Stepwise mutation of a nanobody against a TfoX/Sxy family protein

The target was a TfoX/Sxy family protein from a Chloroflexota bacterium; the sequence used may be one domain of it.

Target sequence: MPSQKIKAKSEKPKRAMPAFTKAPEEMVSLFERAMKDFPMAEMRKMFGYPAAFVNGNMFTGLFQEEMFLRLSDEDRAAIRKEYGTPLFEPMPGRPMRGYVLVPKYVRNSPKLLHMWLMKGMEYCKSLPAKVKRGRKSS

Starting nanobody, numbered sequentially like the target: EVQLVESGGGLVQPGGSLRLSCAASGYTFSELVLGWYRQAPGKGREFVAAIDTSGGTLYADSVKGRFTISRDNSKNTVYLQMNSLRAEDTAVYYCAAAEPGDFEILYWGQGTQVTVSS

Folding the sequences together gives this model.
């Protein structure tokens, strides 16, 4: 059921928020700067949010106020163990397989962010290439 | 599997208006994230507008204030109201959809031509 407005900050249990809000300009700038080190990546807008693809496979992007990253099973486990970062769930309760949120500590460190982005890019580069994004309408 | 069919394209003068429609089937419509993209001759496909399952919207800067995306869940249809049209809005417009738990996979319509010309 869609909420009319987000209730006041007194929410006792954590509630899902409406999905689309504009990514903050500083997050967009951070993402664009980071992607300058990845000239092989294809930049796309996924429903208005910037995202990066390699060989037609999405490996990172922005959603709301967060950055997400697709990783191998091993690297996903490692980043979650080290930082406790959640899975990427653009719809609450429905995590996107293979994706995590980039922890604030990581995205605020240019060298750490670059390292984790490289891991995601290399993983997605190893996947079967996609010539076209998504499925065509039948 | 989501199926999308666009309609409402055509020829219009600069400053004019058109309303595009996209009927969706093959999935629970109220759970789809929907959007419009466009592709001008010789260019890549570019984002125009999106609407989520709760009615939140995003627009490309080039169309803000002129275009409005909306949805009618009772008709399984997403709309793009295009006002104050300009020559640079000329393109094939594509409806796009994603399941909220799988944004990487996009379903596309066949497209509808919009031509803004005097």
């Amino acid at each position: 059921m869609p909420s009319q407005k987000i209730k006041a900050k007194s929410e006792k249990p954590k509630r899902a928020m409406p999905a689309f809000t504009k990514a903050p300009e500083e997050m967009v700038s951070l993402f664009e700067r980071a992607m300058k080190d990845f000239p092989m990546a294809e930049m796309r807008k996924m429903f208005g949010y910037p995202a990066a693809f390699v060989n037609g496979n999405m490996f990172t992007g922005l959603f709301q106020e967060e950055m997400f990253l697709r990783l191998s099973d091993e690297d996903r486990a490692a980043i979650r163990k080290e930082y406790g970062t959640p899975l990427f769930e653009p719809m609450p309760g429905r995590p996107m397989r293979g994706y995590v949120l980039v922890p604030k500590y990581v995205r605020n460190s240019p060298k750490l962010l670059h390292m984790w982005l490289m891991k995601g890019m290399e993983y997605c580069k190893s996947l079967p290439a996609k010539v076209k994004r998504g499925r065509k309408s039948s | 599997e989501v199926q999308l069919v666009e309609s409402g394209g055509g020829l219009v003068q600069p400053g004019g208006s058109l309303r595009l429609s996209c009927a969706a089937s093959g999935y629970t419509f109220s759970e789809l994230v929907l959007g419009w993209y466009r592709q001008a001759p010789g260019k890549g496909r570019e984002f125009v507008a999106a609407i989520d399952t709760s009615g939140g919207t995003l627009y490309a800067d080039s169309v803000k204030g002129r275009f409005t995306i909306s949805r009618d869940n009772s008709k399984n249809t997403v709309y793009l109201q295009m006002n104050s049209l300009r020559a640079e809005d000329t393109a094939v417009y594509y409806c796009a959809a994603a399941e909220p738990g799988d944004f990487e996979i996009l379903y596309w319509g066949q497209g509808t031509q919009v031509t803004v010309s005097s």

Nothing here was measured: the structures and the effects on binding alike are outputs of a structure prediction model.

The first step combined A50H in CDR2 with L106Q in CDR3. The pair was predicted to bind far more weakly, and the working design stayed as it was. In that design, the binder's Ala50 lay against the target's Phe20 and Phe47, while the binder's Leu106 covered the target's Met46 and Phe47. With both mutations the model settled on no reliable arrangement, so no new contacts can be described. Both replacements put a more polar side chain against a greasy surface, which may be the reason, but the two effects cannot be separated.

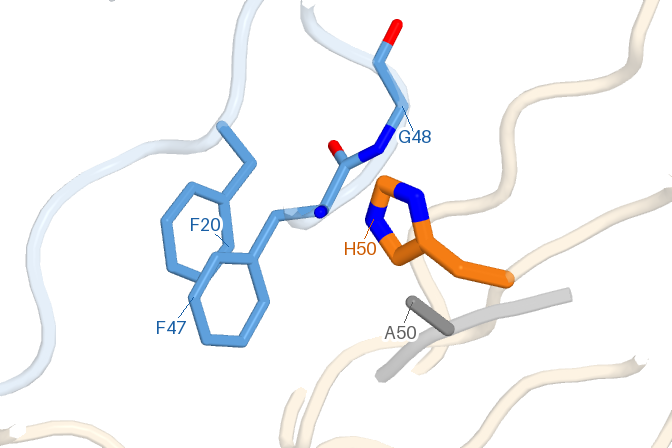
A50H, with the old side chain in gray, the new one in orange and the target's Phe20, Phe47 and Gly48 in blue. The close-ups each come from a single predicted structure, whose polar contacts are dashed; the description keeps to bonds found in a majority of the models.

The second step made two changes in CDR2, D52P and T57I. Predicted affinity decreased, and the mutations were dropped. The side chain of the binder's Asp52 had hydrogen-bonded to the backbone of the target's Ala19 and Phe20 and rested against both residues. Pro52 kept only the contact with Phe20. Thr57 had touched Phe20 lightly, and Ile57 held no lasting contact. Elsewhere, the binder's Glu104 lost its hydrogen bond to the backbone of the target's Met58. A likely contributor is that proline's side chain cannot form the hydrogen bonds that aspartate made.

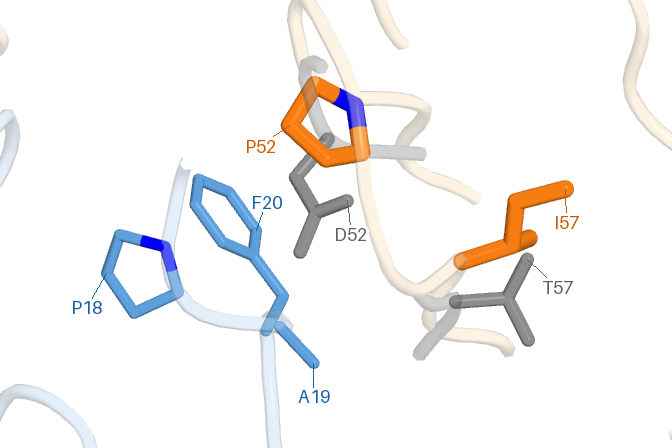
D52P and T57I, with the target's Pro18, Ala19 and Phe20.

In the third step a single mutation, Y107E, was made near the end of CDR3. It was computed to be strongly unfavorable and was not kept. The binder's Tyr107 had lain against the target's Arg135; with Glu107 no dependable complex was predicted. A negative charge might have been expected to suit an arginine, so the known contact does not explain the size of the loss.

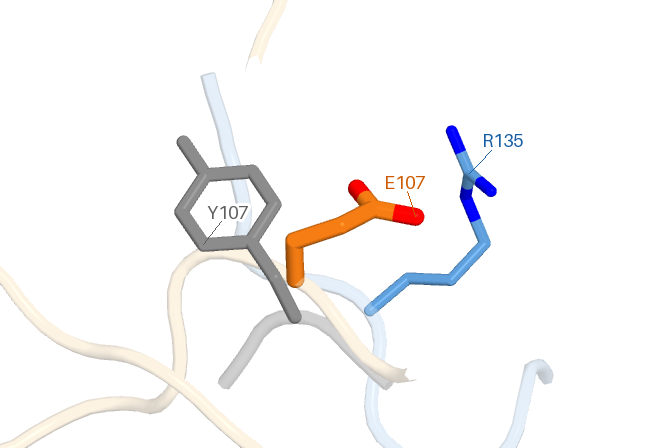
Y107E, with the target's Arg135.

The fourth step paired two conservative CDR2 mutations, T53S and L58M. Predicted affinity was about the same, and the working design was retained. The binder's Leu58 had sat among the target's Phe20, Thr21, Lys22 and Tyr49. Met58 kept Phe20, Lys22 and Tyr49, gave up Thr21 and reached Gly48. Ser53 lost the slight contact that Thr53 had made with the target's Met91. Methionine is hydrophobic and similar in size to leucine, which probably let it fill much the same role.

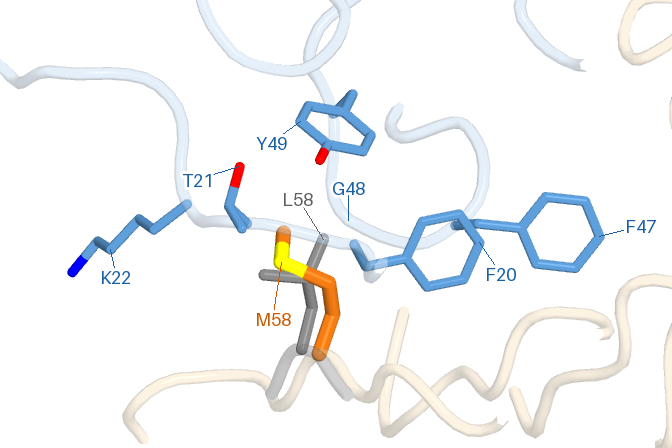
L58M, with the target's Phe20, Thr21, Lys22, Phe47, Gly48 and Tyr49.

The fifth step joined L58V in CDR2 to Y107S in CDR3. This combination was predicted to impair binding severely, and it was not carried forward. It altered two contact points at once: the binder's Leu58 against the target's Phe20, Thr21, Lys22 and Tyr49, and the binder's Tyr107 against Arg135. The prediction offered no trustworthy placement for either new side chain. Both replacements are smaller than the originals, so lost contact surface is a plausible cause, though the share owed to each is unknown.

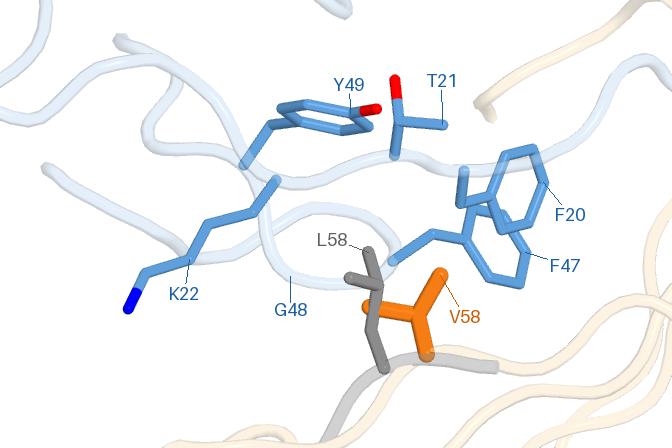
L58V, with the target's Phe20, Thr21, Lys22, Phe47, Gly48 and Tyr49.

The sixth step tested G56S alone, in CDR2. The model saw essentially no change in binding strength, and the glycine was kept. Gly56 had only grazed the target's Phe20, whereas Ser56 lay against both Ala19 and Phe20. The binder's Phe103 also gained a contact with Phe47, but Asp52 lost its hydrogen bond to the backbone of Ala19. These gains and losses may have offset one another.

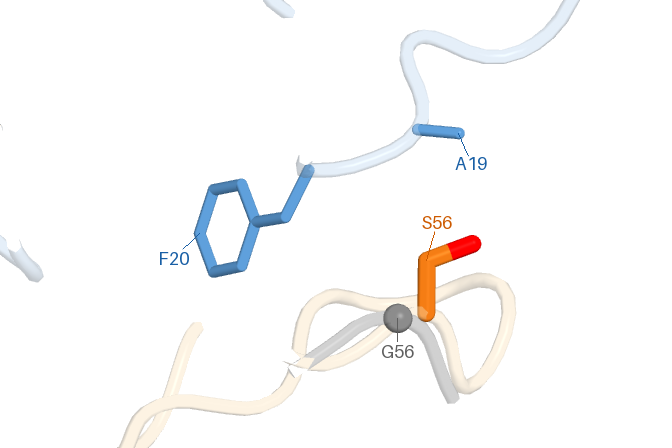
G56S, with the target's Ala19 and Phe20.

The seventh step placed D52T in CDR2 together with A97V in CDR3. The double mutant came out far behind in the prediction, leaving the working design in place. The binder's Asp52 had been bound to the backbone of the target's Ala19 and Phe20, and Ala97 had made a slight contact with Phe47. No confident geometry was available for Thr52 or Val97. Threonine is still polar but lacks aspartate's negative charge, which may matter here; the added bulk at position 97 could equally have contributed.

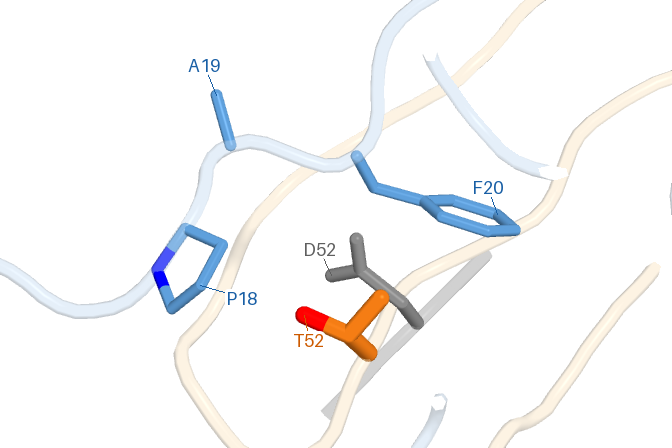
D52T, with the target's Pro18, Ala19 and Phe20.

The eighth step introduced S54D and G56Y, both in CDR2. Together they were predicted to weaken binding greatly, and neither was kept. The original residues had made only slight contacts, the binder's Ser54 with the target's Pro18 and Gly56 with Phe20. The mutant gave no well-defined interface. Tyrosine is far larger than glycine, so crowding at position 56 is a possible reason, but the accompanying charge at position 54 prevents a firm assignment.

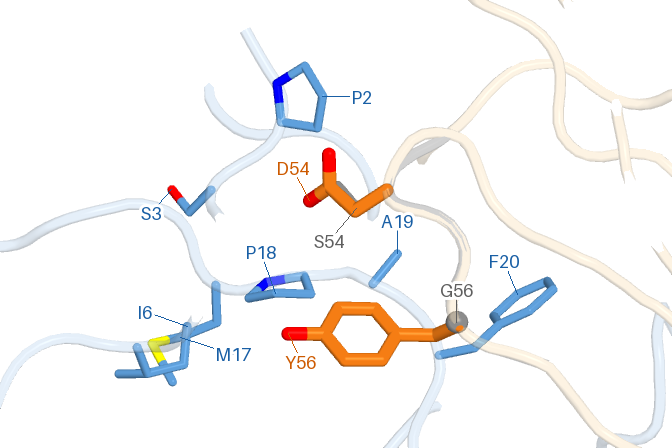
G56Y and S54D, laid onto the earlier design's pose, with the target's Pro2, Ser3, Ile6, Met17, Pro18, Ala19 and Phe20.

The ninth step changed CDR2 through T53I and G56D. Binding was computed to be much weaker, so the working design did not change. Ile53 exchanged a slight contact with the target's Met91 for a fuller one with Met17, and Asp56 only skimmed Ala19 and Phe20. The whole binder shifted. The salt bridge between the binder's Glu31 and the target's Arg94 was lost, as were the hydrogen bond from Asp52 to the backbone of Ala19 and its packing on that residue. The gain at Met17 evidently did not compensate, but which mutation moved the binder is unresolved.

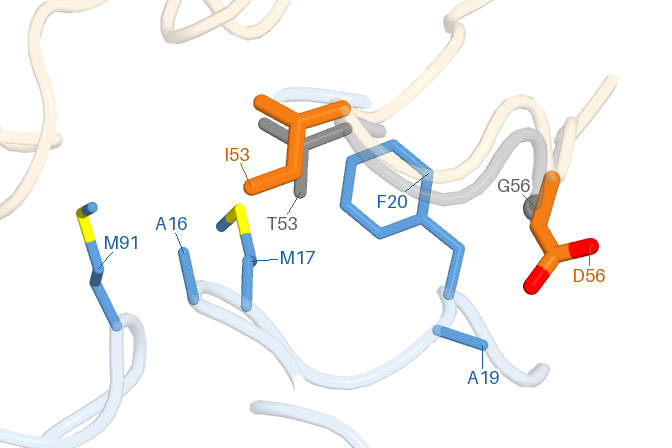
G56D and T53I, with the target's Ala16, Met17, Ala19, Phe20 and Met91.

The tenth step made one CDR3 mutation, F103L. It had no appreciable effect on predicted affinity and was not adopted. The binder's Phe103 had contacted the target's Pro90 and Met96; Leu103 kept Pro90 but lost Met96. Asp52 also lost its hydrogen bond to the backbone of Ala19. Leucine remains hydrophobic, which may be why the smaller side chain was tolerated.

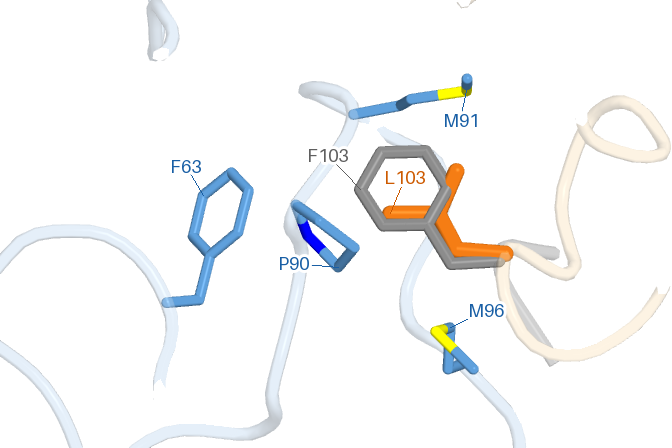
F103L, with the target's Phe63, Pro90, Met91 and Met96.

The eleventh step combined A50S in CDR2 with P100R in CDR3. This pair was predicted to bind more tightly, and both mutations entered the working design. Ser50 stayed against the target's Phe20 and Phe47, as Ala50 had, and its side chain added a hydrogen bond to the backbone of Phe47. Arg100 kept the contact that Pro100 had made with Met91. The binder's Phe103 gained contacts with Met46 and Phe47, while the salt bridge between Glu31 and Arg94 disappeared. Serine's small polar side chain offers a reasonable explanation for part of the gain, but the contribution of Arg100 was not isolated.

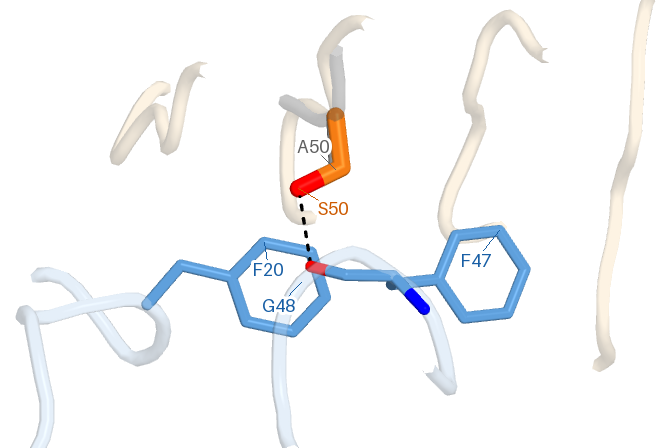
A50S, with the target's Phe20, Phe47 and Gly48.

The twelfth step added V33F in CDR1. It came out ahead in the prediction and was carried forward, giving a working design with Phe33, Ser50 and Arg100. Val33 had covered the target's Phe20 and Phe47; Phe33 kept both and extended to Pro18 and Pro90. The salt bridge between the binder's Glu31 and Arg94 returned, and Asp102 and Glu104 both gained contact with Met96. In exchange, Arg100 left Met91 and Glu104 left Met58. The larger aromatic side chain probably helped by covering more of this hydrophobic surface.

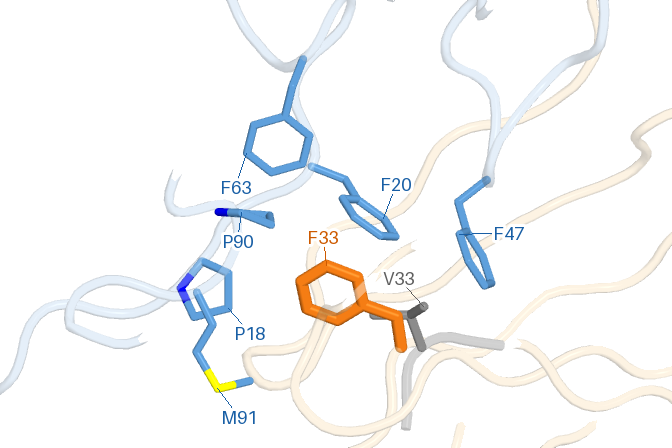
V33F, with the target's Pro18, Phe20, Phe47, Phe63, Pro90 and Met91.

The thirteenth step tried F33M and L34E, neighbors in CDR1. Together they were predicted to impair binding, and Phe33 and Leu34 were retained. Met33 touched only the target's Phe20, losing Pro18, Phe47 and Pro90. Glu34, like Leu34, made just a slight contact with Phe47. Some CDR3 contacts were gained, including the binder's Phe103 with Phe68, but Asp102 and Glu104 lost Met96, and Glu104 also lost its packing on Tyr99. The reduced hydrophobic coverage at position 33 fits the result, although a new charge at position 34 may have added to it.

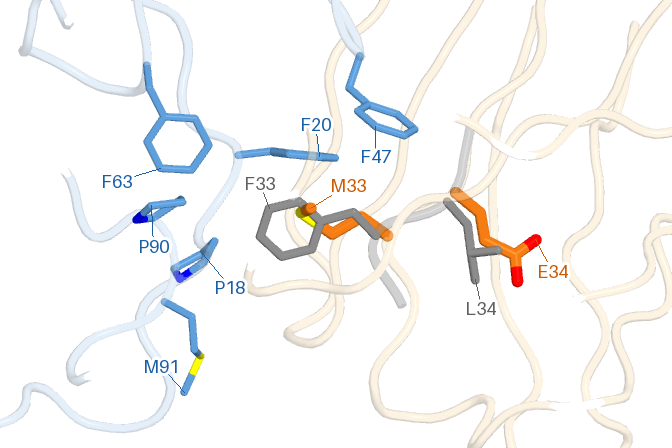
F33M and L34E, with the target's Pro18, Phe20, Phe47, Phe63, Pro90 and Met91.

The fourteenth step returned to CDR2 with T53V. Predicted binding was nearly level with the working design, which was left unchanged. Thr53 had brushed the target's Met17, Pro18 and Met91; Val53 made a more definite contact with Met91 alone. Valine's hydrophobic side chain suits methionine, yet this local gain brought no clear overall benefit.

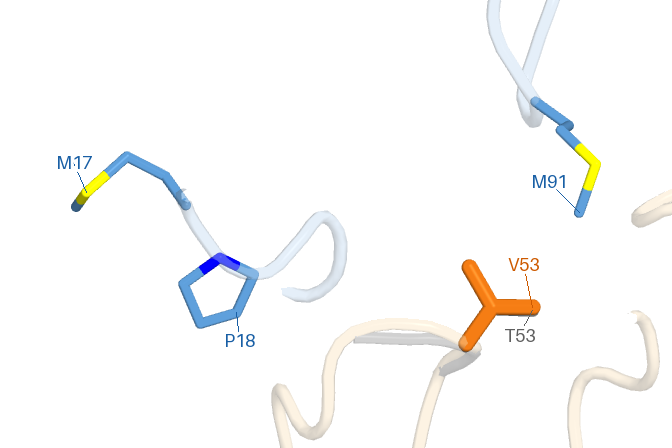
T53V, with the target's Met17, Pro18 and Met91.

The fifteenth step paired F33Y in CDR1 with L106S in CDR3. The computed binding strength again stayed about the same, and neither mutation was adopted. Tyr33 kept the target's Phe20 and Phe47 but not Pro18 or Pro90, while Ser106 lost the contacts of Leu106 with Met46 and Phe47. The binder shifted, and the salt bridge from Glu31 to Arg94 was lost. The binder's Phe103 gained Tyr49 and Phe68, and Arg100 regained Met91. These new contacts may have balanced the losses, but the contacts alone do not settle the matter.

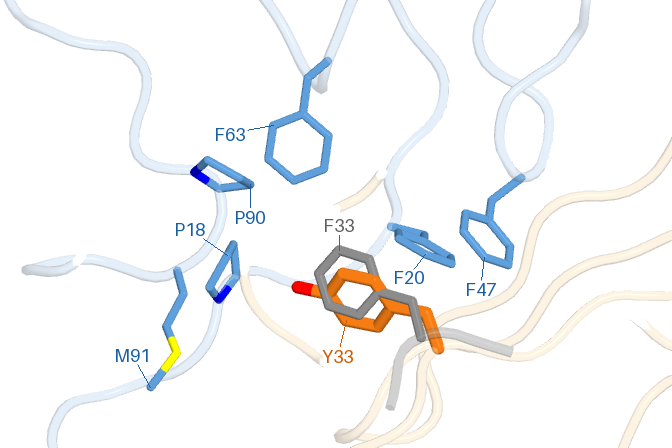
F33Y, with the target's Pro18, Phe20, Phe47, Phe63, Pro90 and Met91.

The sixteenth step combined S50R in CDR2 with Y107F in CDR3. The result was a large predicted loss of affinity, and the working design was kept. Ser50 had rested on the target's Phe20 and Phe47 and hydrogen-bonded to the backbone of Phe47; Tyr107 no longer held a lasting target contact in this design. The mutant yielded no interpretable interface. A large, charged arginine in place of a small serine beside two phenylalanines is a likely problem, though Y107F cannot be excluded.

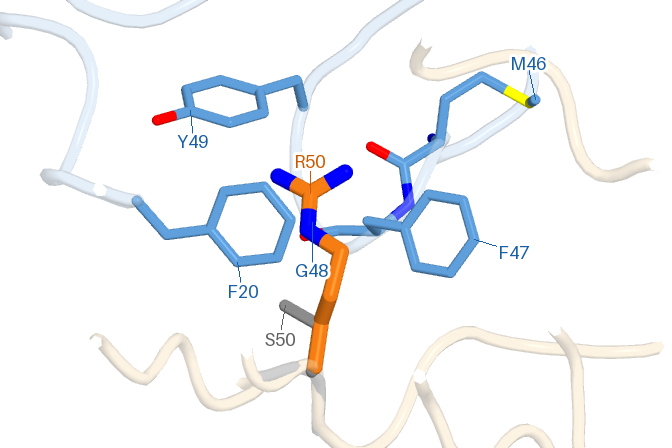
S50R, laid onto the earlier design's pose, with the target's Phe20, Met46, Phe47, Gly48 and Tyr49.

The best design overall was the one reached at the twelfth step, carrying V33F, A50S and P100R. It was predicted to bind far more tightly than the starting nanobody.

Final nanobody: EVQLVESGGGLVQPGGSLRLSCAASGYTFSELFLGWYRQAPGKGREFVASIDTSGGTLYADSVKGRFTISRDNSKNTVYLQMNSLRAEDTAVYYCAAAERGDFEILYWGQGTQVTVSS

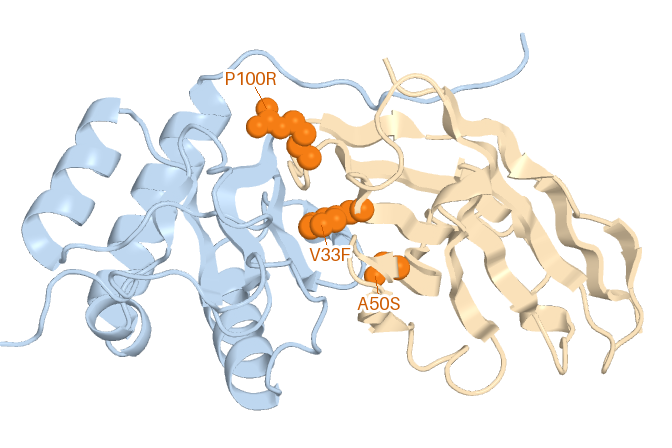
The whole final complex, with the target in pale blue, the binder in pale orange and the side chains that differ from the start as orange spheres.

Taken together, the predictions favor a binder that covers the target's hydrophobic patch around Phe20 and Phe47 and meets the polar and charged groups at its edges. At position 33, they favor a large aromatic side chain: phenylalanine improved on valine, tyrosine held level alongside L106S, and methionine fell behind alongside L34E. Position 50 calls for something small. Alanine served in the starting design and serine in the better one, while histidine and arginine appeared only in combinations that failed badly in the prediction.

Aspartate is the favored residue at position 52, where it hydrogen-bonds to the backbone of the target's Ala19 and Phe20; proline and threonine both accompanied losses, each with a second mutation. Position 58 suits a hydrophobic side chain of leucine's size. Methionine was tolerated, whereas valine was tested only with Y107S, in a combination that lost heavily. At position 103, phenylalanine reaches Met46, Phe47, Met58, Phe63 and Met96 in the final model, though leucine was tolerated in the starting design. Glu104, never mutated, forms salt bridges with the target's Arg70 and Lys130 and a hydrogen bond with Tyr99, so a negative charge there is worth keeping.

Other positions call for more caution. Tyr107 is best left alone: glutamate alone was strongly unfavorable, and serine and phenylalanine appeared only in poor combinations, for reasons the contacts do not make clear. Position 56 accepted serine, but tyrosine and aspartate came with large predicted losses in double mutants. Position 53 tolerated valine, and serine alongside L58M, without benefit. Leu106 covers Met46 and Phe47, yet its importance remains open, since glutamine came with a large loss and serine with none. The main things to avoid are bulk or charge at position 50, loss of the aspartate at position 52, and changes to Tyr107.